Scientist: The target is a leucine-rich repeat domain-containing protein from Adlercreutzia.

Target sequence: MTLYKPSFGAERPKVITIPREFTGIADRAFEGWTSLQKVILPKGIEYIGHNAFNGCSSLQSVDIPKSVKEIGDWAFKECCSLRSVVIPEGVKKYPGLRSRGASTFDR

Starting minibinder sequence: GEGEQEELKKILSLENLRKLFREIKRFAEENKLNLKKIKKNRKKVRKKLEKIKKRARTEEVKQMVLQHLAIVNMIFDYIIHKARQQ

Predicted structure:
């Protein structure tokens, strides 16, 4: 099941737990969610789309499960409060993603 | 009062959100992904959550209902996408 950008006006919580039935985050799904502080990704998630968290300026942490195979370009662009994210080994490389494997990235 | 906010937290538990998700999915399947019926169910579910939102007085309850609304929107958006593919 793919989590898409909402078609209705956004309801934007500070913390969201993504149901385990979702295996992917679509492009721009959380784009511009400036109040989002924490997202809990399900263990079965396989991909994070382009710009998925672009502009999540209050996002403080993301634990990316080892199941993730792909992370889209600019997935964490302008996540100004995110100090680091650990990228699982084997994730396909994309322009704009500076960190690879179990390392930090520059914001 | 505070008793009301505690009752709302019980209604808005993660367990009840998962139950609501299963009910939405079951309804869509039982109606063979009929788009009109899915959209009508979305309106009904959202209206119920919007009424709860108006009763939320603590930040904790407000955040719980916002999470429910966000997840419900995403569930229905997926199901509507699936319905349009048939």
């Amino acid at each position: 099941m793919t989590l898409y950008k909402p078609s209705f006006g956004a309801e934007r919580p500070k913390v969201i737990t993504i149901p385990r039935e979702f295996t992917g985050i679509a492009d721009r799904a959380f784009e511009g969610w400036t109040s989002l502080q924490k997202v809990i990704l399900p263990k079965g998630i396989e991909y994070i789309g382009h710009n998925a968290f672009n502009g999540c300026s209050s996002l403080q942490s993301v634990d990316i499960p080892k199941s993730v195979k792909e992370i889209g370009d600019w997935a964490f662009k302008e996540c100004c409060s995110l100090r680091s994210v650990v990228i699982p080994e084997g994730v396909k490389k994309y322009p704009g993603l500076r960190s690879r494997g179990a390392s930090t990235f520059d914001r | 009062g505070e008793g009301e906010q505690e009752e709302l937290k019980k209604i808005l538990s993660l367990e009840n959100l998962r139950k609501l998700f299963r009910e939405i999915k079951r309804f869509a399947e039982e109606n063979k992904l009929n788009l009109k019926k899915i959209k009508k169910n979305r309106k009904k579910v959202r209206k119920k959550l919007e009424k709860i939102k108006k009763r939320a007085r603590t930040e904790e309850v407000k955040q719980m209902v916002l999470q429910h609304l966000a997840i419900v929107n995403m569930i229905f958006d997926y199901i509507i996408h699936k319905a349009r593919q048939q």

Colleague: All structures and binding effects here are computed rather than measured.

Scientist: In the binder's fourth helix, A70 rests against target P13. What does A70Y do?

Colleague: It is predicted to be deleterious. The tyrosine reaches target P6, P13, I16 and W33, but the pose shifts, separating binder M74 and I75 from target F30 and F22, respectively. The ring probably needs more room than this spot offers.

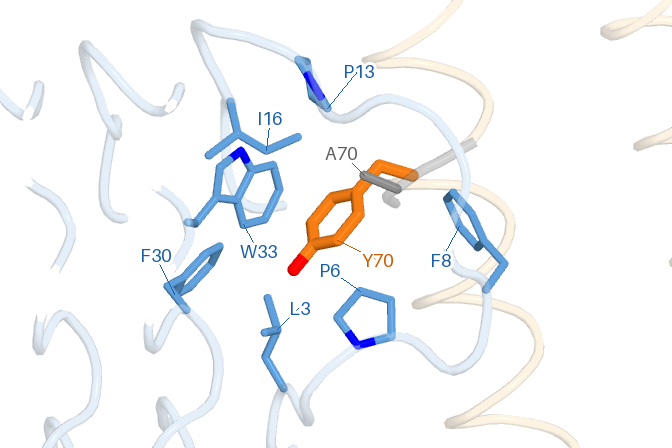
A70Y, with the old side chain gray, the new one orange and target residues, including P6, P13 and W33, blue. Dashes in these pictures mark polar contacts in a single prediction; the text goes by what most predictions agree on, which may be fewer bonds.

Scientist: What about F21W in helix 2, where the phenylalanine touches target M1 and E21?

Colleague: That mutation is predicted to be neutral. Tryptophan keeps only E21, and binder N73 loses target F8. A larger ring seems to offer nothing extra.

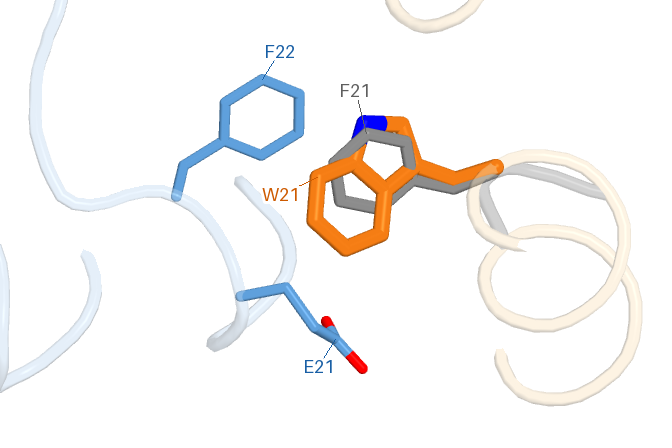
F21W beside target E21 and F22, with the old binder overlaid on the new pose.

Scientist: Suppose A70L, facing target P13, comes with D77W. That helix 4 aspartate hydrogen-bonds to the backbone and side chain of target S7.

Colleague: The pair is computed to be strongly unfavorable, and the binder can no longer be placed reliably. Crowding and lost hydrogen bonds are plausible causes, but neither mutation can be blamed alone.

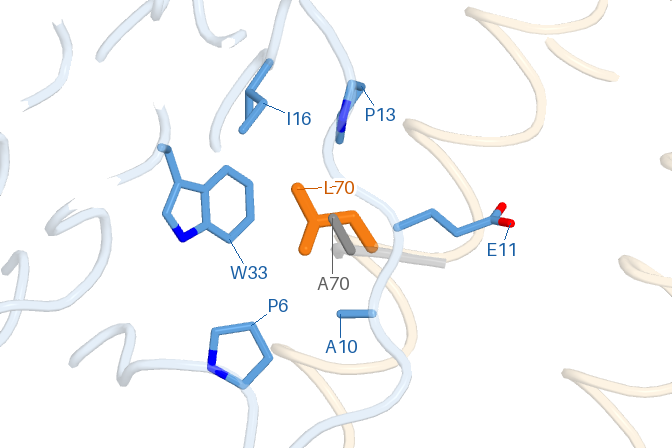
A70L among target P6, P13, I16 and W33.

Scientist: How does F21T fare with M74L? Binder F21 meets target M1 and E21, while M74 in helix 4 nestles against target L3, F30 and W33.

Colleague: Together they are predicted to be tolerated, without gain. Threonine retains E21 and leucine retains F30, while binder R22 gains a salt bridge to target E21 that may offset the reduced packing.

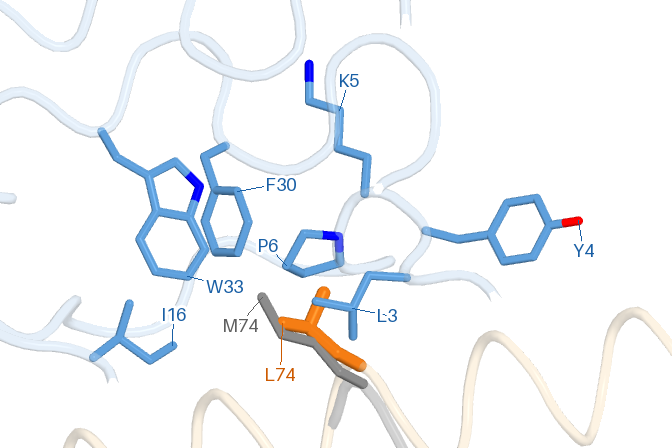
M74L with target L3, F30 and W33.

Scientist: Take A70Y, over target P13, together with H81Q, which replaces a helix 4 histidine lying against target Y4.

Colleague: This mutant is predicted to be damaging. Tyrosine contacts target P6, P13, I16, F30 and W33, while glutamine only grazes Y4. Binder L14 picks up target T17, but binder I75 again loses target F22. Since A70Y alone is also unfavorable, its bulk may be explanation enough.

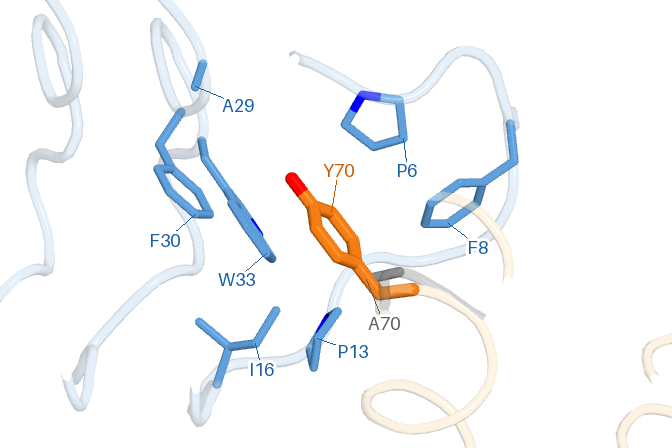
A70Y amid target P6, P13, I16, F30 and W33.

Scientist: And Q63R with M74R, both in helix 4? The glutamine lies along target K14 and hydrogen-bonds to its backbone, and the methionine covers target L3, F30 and W33.

Colleague: They are predicted to be severely deleterious, with no dependable binding pose. Pushing a charge into the methionine's hydrophobic patch is likely costly, though Q63R could contribute too.

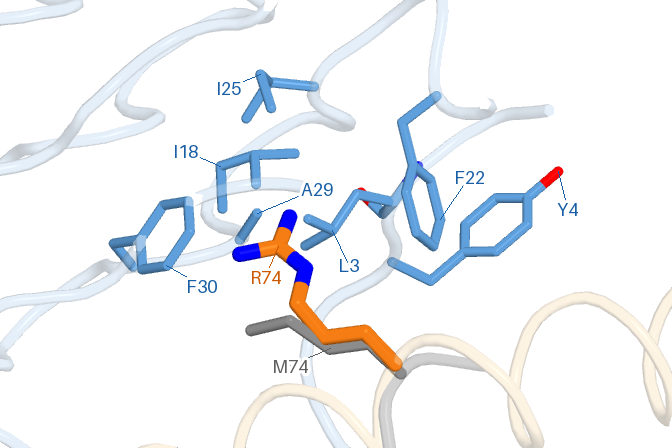
M74R overlaid on the earlier pose, near target L3, Y4, F22 and F30.

Scientist: Binder R42 in helix 3 leans on target F8, and binder H81 on target Y4. What happens with R42W and H81Y?

Colleague: The combination is predicted to be neutral. Neither new ring holds a lasting contact, binder N73 leaves target F8, and binder R18 settles against target R20. The original contacts appear dispensable here.

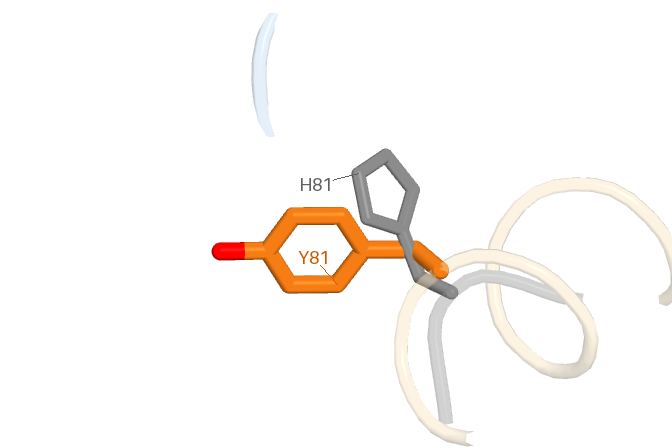
H81Y, with the old binder overlaid on the new pose and no target residue near enough to draw.

Scientist: Consider R18K with D77M. The helix 2 arginine sits near the like charge of target R20, and the aspartate hydrogen-bonds to target S7.

Colleague: These are predicted to be tolerated, with little change. Lysine preserves the charge mismatch. Methionine lies against target P6 and S7, so packing may stand in for the hydrogen bonds.

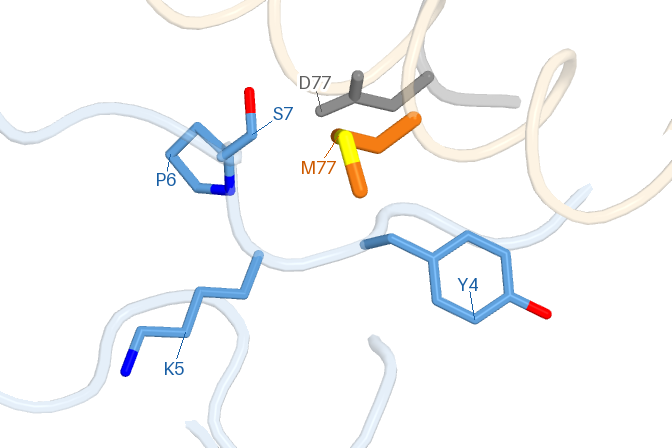
D77M alongside target Y4, K5, P6 and S7.

Scientist: What if R42K and A70L alter the side chains facing target F8 and P13, respectively?

Colleague: That is computed to be unfavorable. Lysine just brushes target S7. Leucine touches target P6, P13, I16 and W33, but binder Q67 and I71 both lose target I16. As with tyrosine, extra bulk at position 70 seems to cost its neighbors their fit, although leucine is never tested alone.

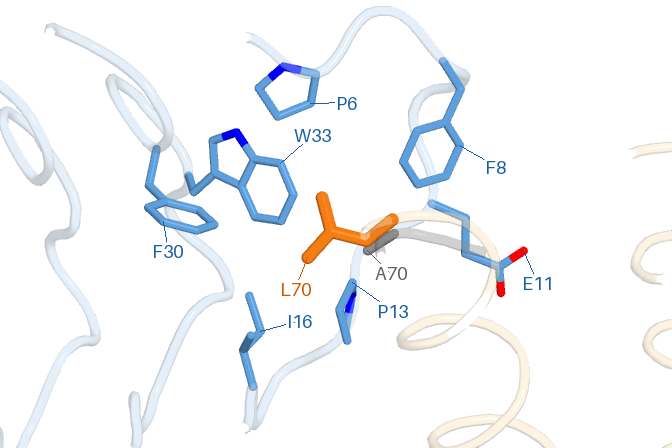
A70L surrounded by target P6, P13, I16 and W33.

Scientist: Does R42Q by itself matter, given the arginine's contact with target F8?

Colleague: It is predicted to be neutral. Glutamine finds no stable partner, and binder N73 also lets go of F8, suggesting that this target ring contributes little.

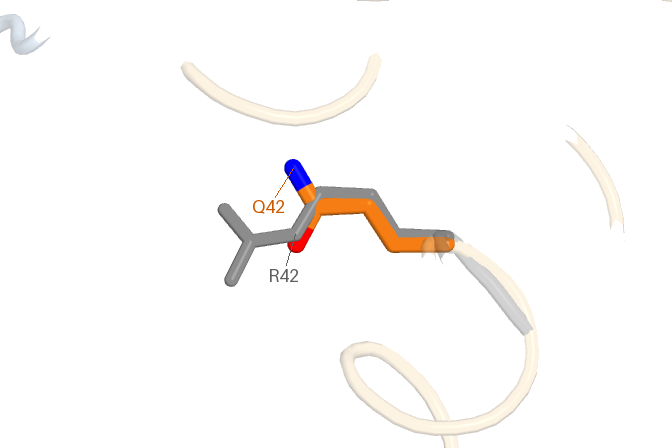
R42Q, with the old binder superimposed on the new pose and no target residue within drawing range.

Scientist: In helix 4, binder I75 touches target F22. How about I75L?

Colleague: It is predicted to be beneficial, so this mutant replaces the starting design as the parent. Leucine has no persistent target contact, and binder N73 loses target F8, so the contacts don't explain the gain. Leucine's greater preference for helices might.

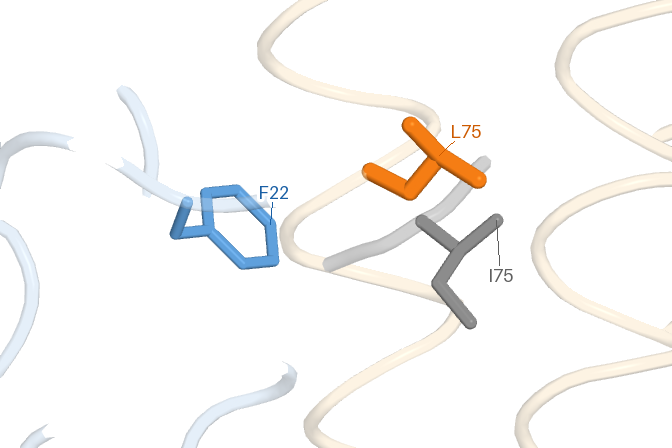
I75L next to target F22.

Scientist: On that parent, what does R18I do to the binder, whose arginine lies near positively charged target R20?

Colleague: The swap is predicted to be neutral. Isoleucine removes the like-charge pairing but makes no consistent contact, so any repulsion is probably minor.

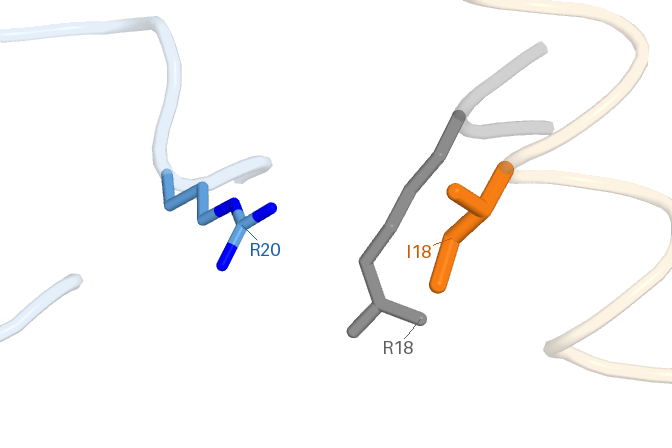
R18I near target R20.

Scientist: Binder Y78, in helix 4, has no regular target partner in this parent. What comes of Y78N?

Colleague: It is predicted to be tolerated, with no net advantage. Asparagine touches target M1 and hydrogen-bonds to the backbone of target T2. Among other rearrangements, target E11 trades its salt bridge from binder K62 to R46 and approaches the like charge of binder E50. Gains and losses may cancel.

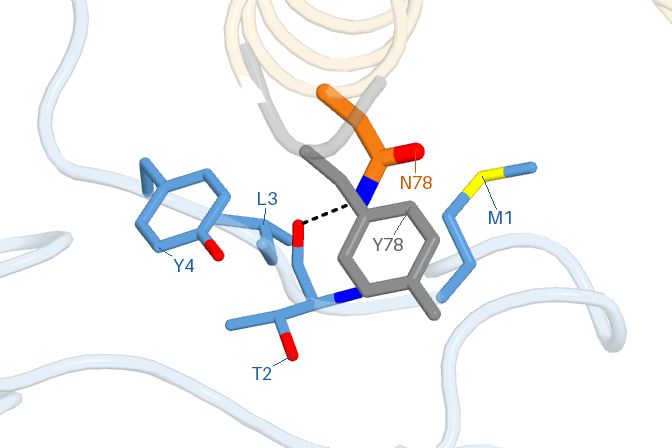
Y78N with target M1, T2, L3 and Y4.

Scientist: What about N73E and D77E in helix 4? Here the asparagine lacks a stable contact, while the aspartate touches target L3 and hydrogen-bonds to the backbone of target Y4.

Colleague: The pair is computed to be favorable and joins I75L in the parent. Binder E73 meets target P6 and F8 and forms a salt bridge with target R12. Binder E77 rests on target P6 and S7, hydrogen-bonding to the serine's backbone and side chain. Longer acidic side chains may reach this loop better, but the credit can't be divided.

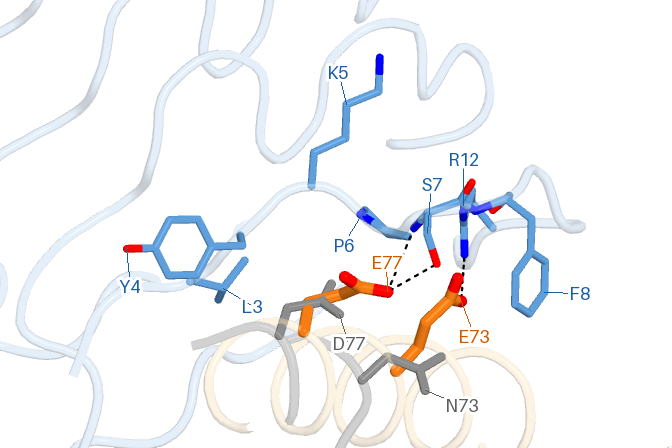
N73E and D77E facing target P6, S7, F8 and R12.

Scientist: Binder Y78 now lies against target M1, T2 and Y4. What follows from Y78I?

Colleague: That mutation is predicted to be deleterious. Isoleucine contacts target F22 instead, and binder H81 loses its packing and hydrogen bond with target Y4. Tyrosine and asparagine can both engage the target's N-terminus, which may be what isoleucine lacks.

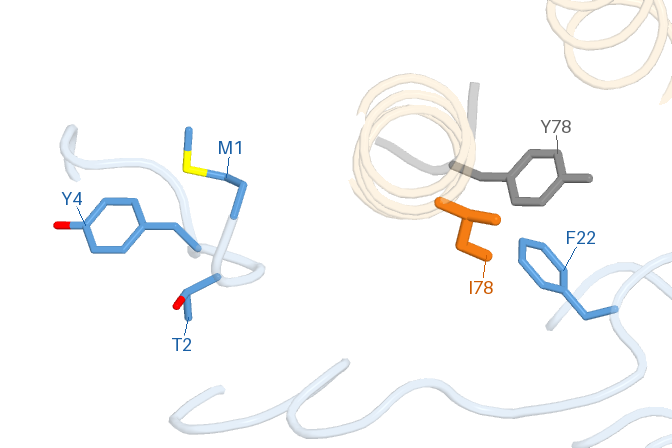
Y78I with target M1, T2, Y4 and F22.

Scientist: Binder E59, early in helix 4, forms a salt bridge with target K14. How does E59G compare?

Colleague: It is predicted to be neutral, although glycine loses the bridge. That pairing is perhaps exposed to water, where it would be worth little.

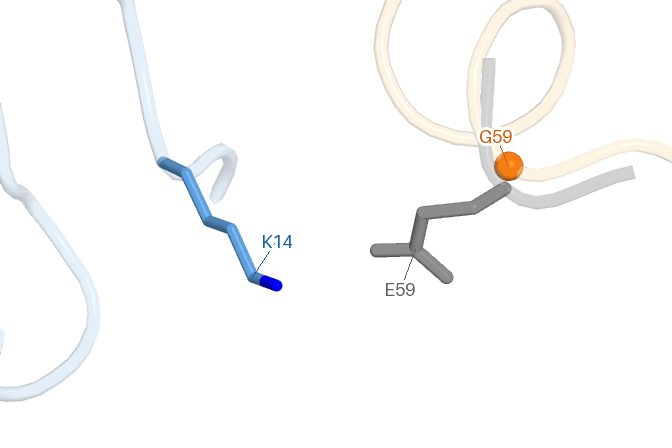
E59G opposite target K14.

Scientist: Further along that helix, binder L66 touches target E11, R12 and P13. And L66V?

Colleague: Valine is predicted to be damaging. It keeps those partners, and binder M74 and L75 gain target Y4 and F22, respectively. However, binder E59 and K62 lose their salt bridges to target K14 and E11, and binder I71 loses target I18. A shorter, beta-branched residue may seat the helix less well.

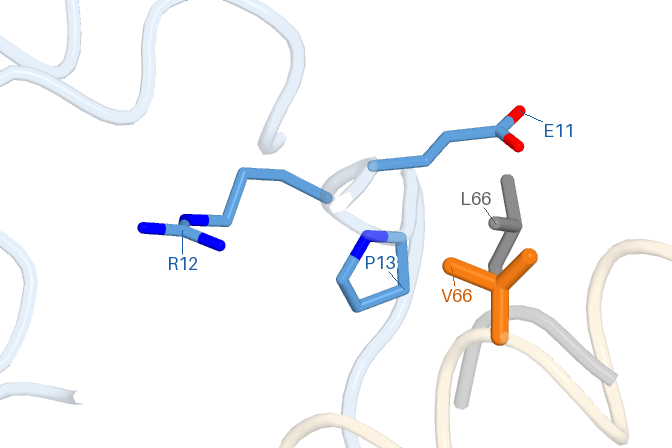
L66V against target E11, R12 and P13.

Scientist: Back in helix 2, the parent's F21 contacts target M1, P19, E21 and F22. What does F21I do?

Colleague: It is predicted to be highly advantageous and is carried forward. Isoleucine keeps the same partners, while binder L17 gains target P19 and binder R18 gains target P19 and E21. Binder E59 loses its salt bridge, binder I71 its contact with target I18, and binder E77 its bond to the backbone of target S7. A compact hydrophobic residue may let helix 2 settle closer, where tryptophan is bulky and threonine small and polar.

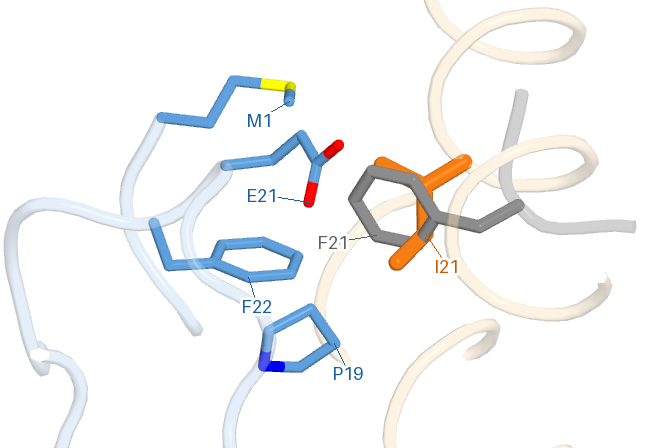
F21I among target M1, P19, E21 and F22.

Scientist: Which design comes out best overall?

Colleague: The one carrying F21I, N73E, I75L and D77E, computed to be far more favorable than the start, with a confidently modelled interface.

Its sequence is: GEGEQEELKKILSLENLRKLIREIKRFAEENKLNLKKIKKNRKKVRKKLEKIKKRARTEEVKQMVLQHLAIVEMLFEYIIHKARQQ

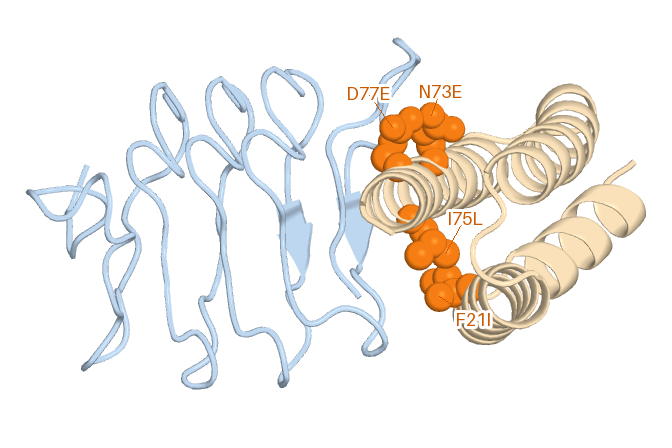
The final complex, with the target pale blue, the binder pale orange and side chains that differ from the start as orange spheres.

Scientist: So what does this target want from a binder?

Colleague: The predictions favor a helix fitted closely against the target's N-terminal loops and strand. Binder L66, A70, I71 and M74 supply the hydrophobic center, covering target L3, P13, I16, F30 and W33, while binder Q63 and Q67 hydrogen-bond to the target backbone. On the binder, leucine is preferred at 66 and 75, and glutamates at 73 and 77, as a pair, suit the loop around target P6 and S7. Binder Y78 covers the target's N-terminus, and isoleucine at binder position 21 suits the patch around target P19 and F22.

The predictions argue against enlarging binder A70, placing valine at 66 or isoleucine at 78, and combining arginines at 63 and 74. Binder positions 18, 42 and 59 appear forgiving. A side chain that lets its neighbors fit seems to count for more than one that adds contacts of its own.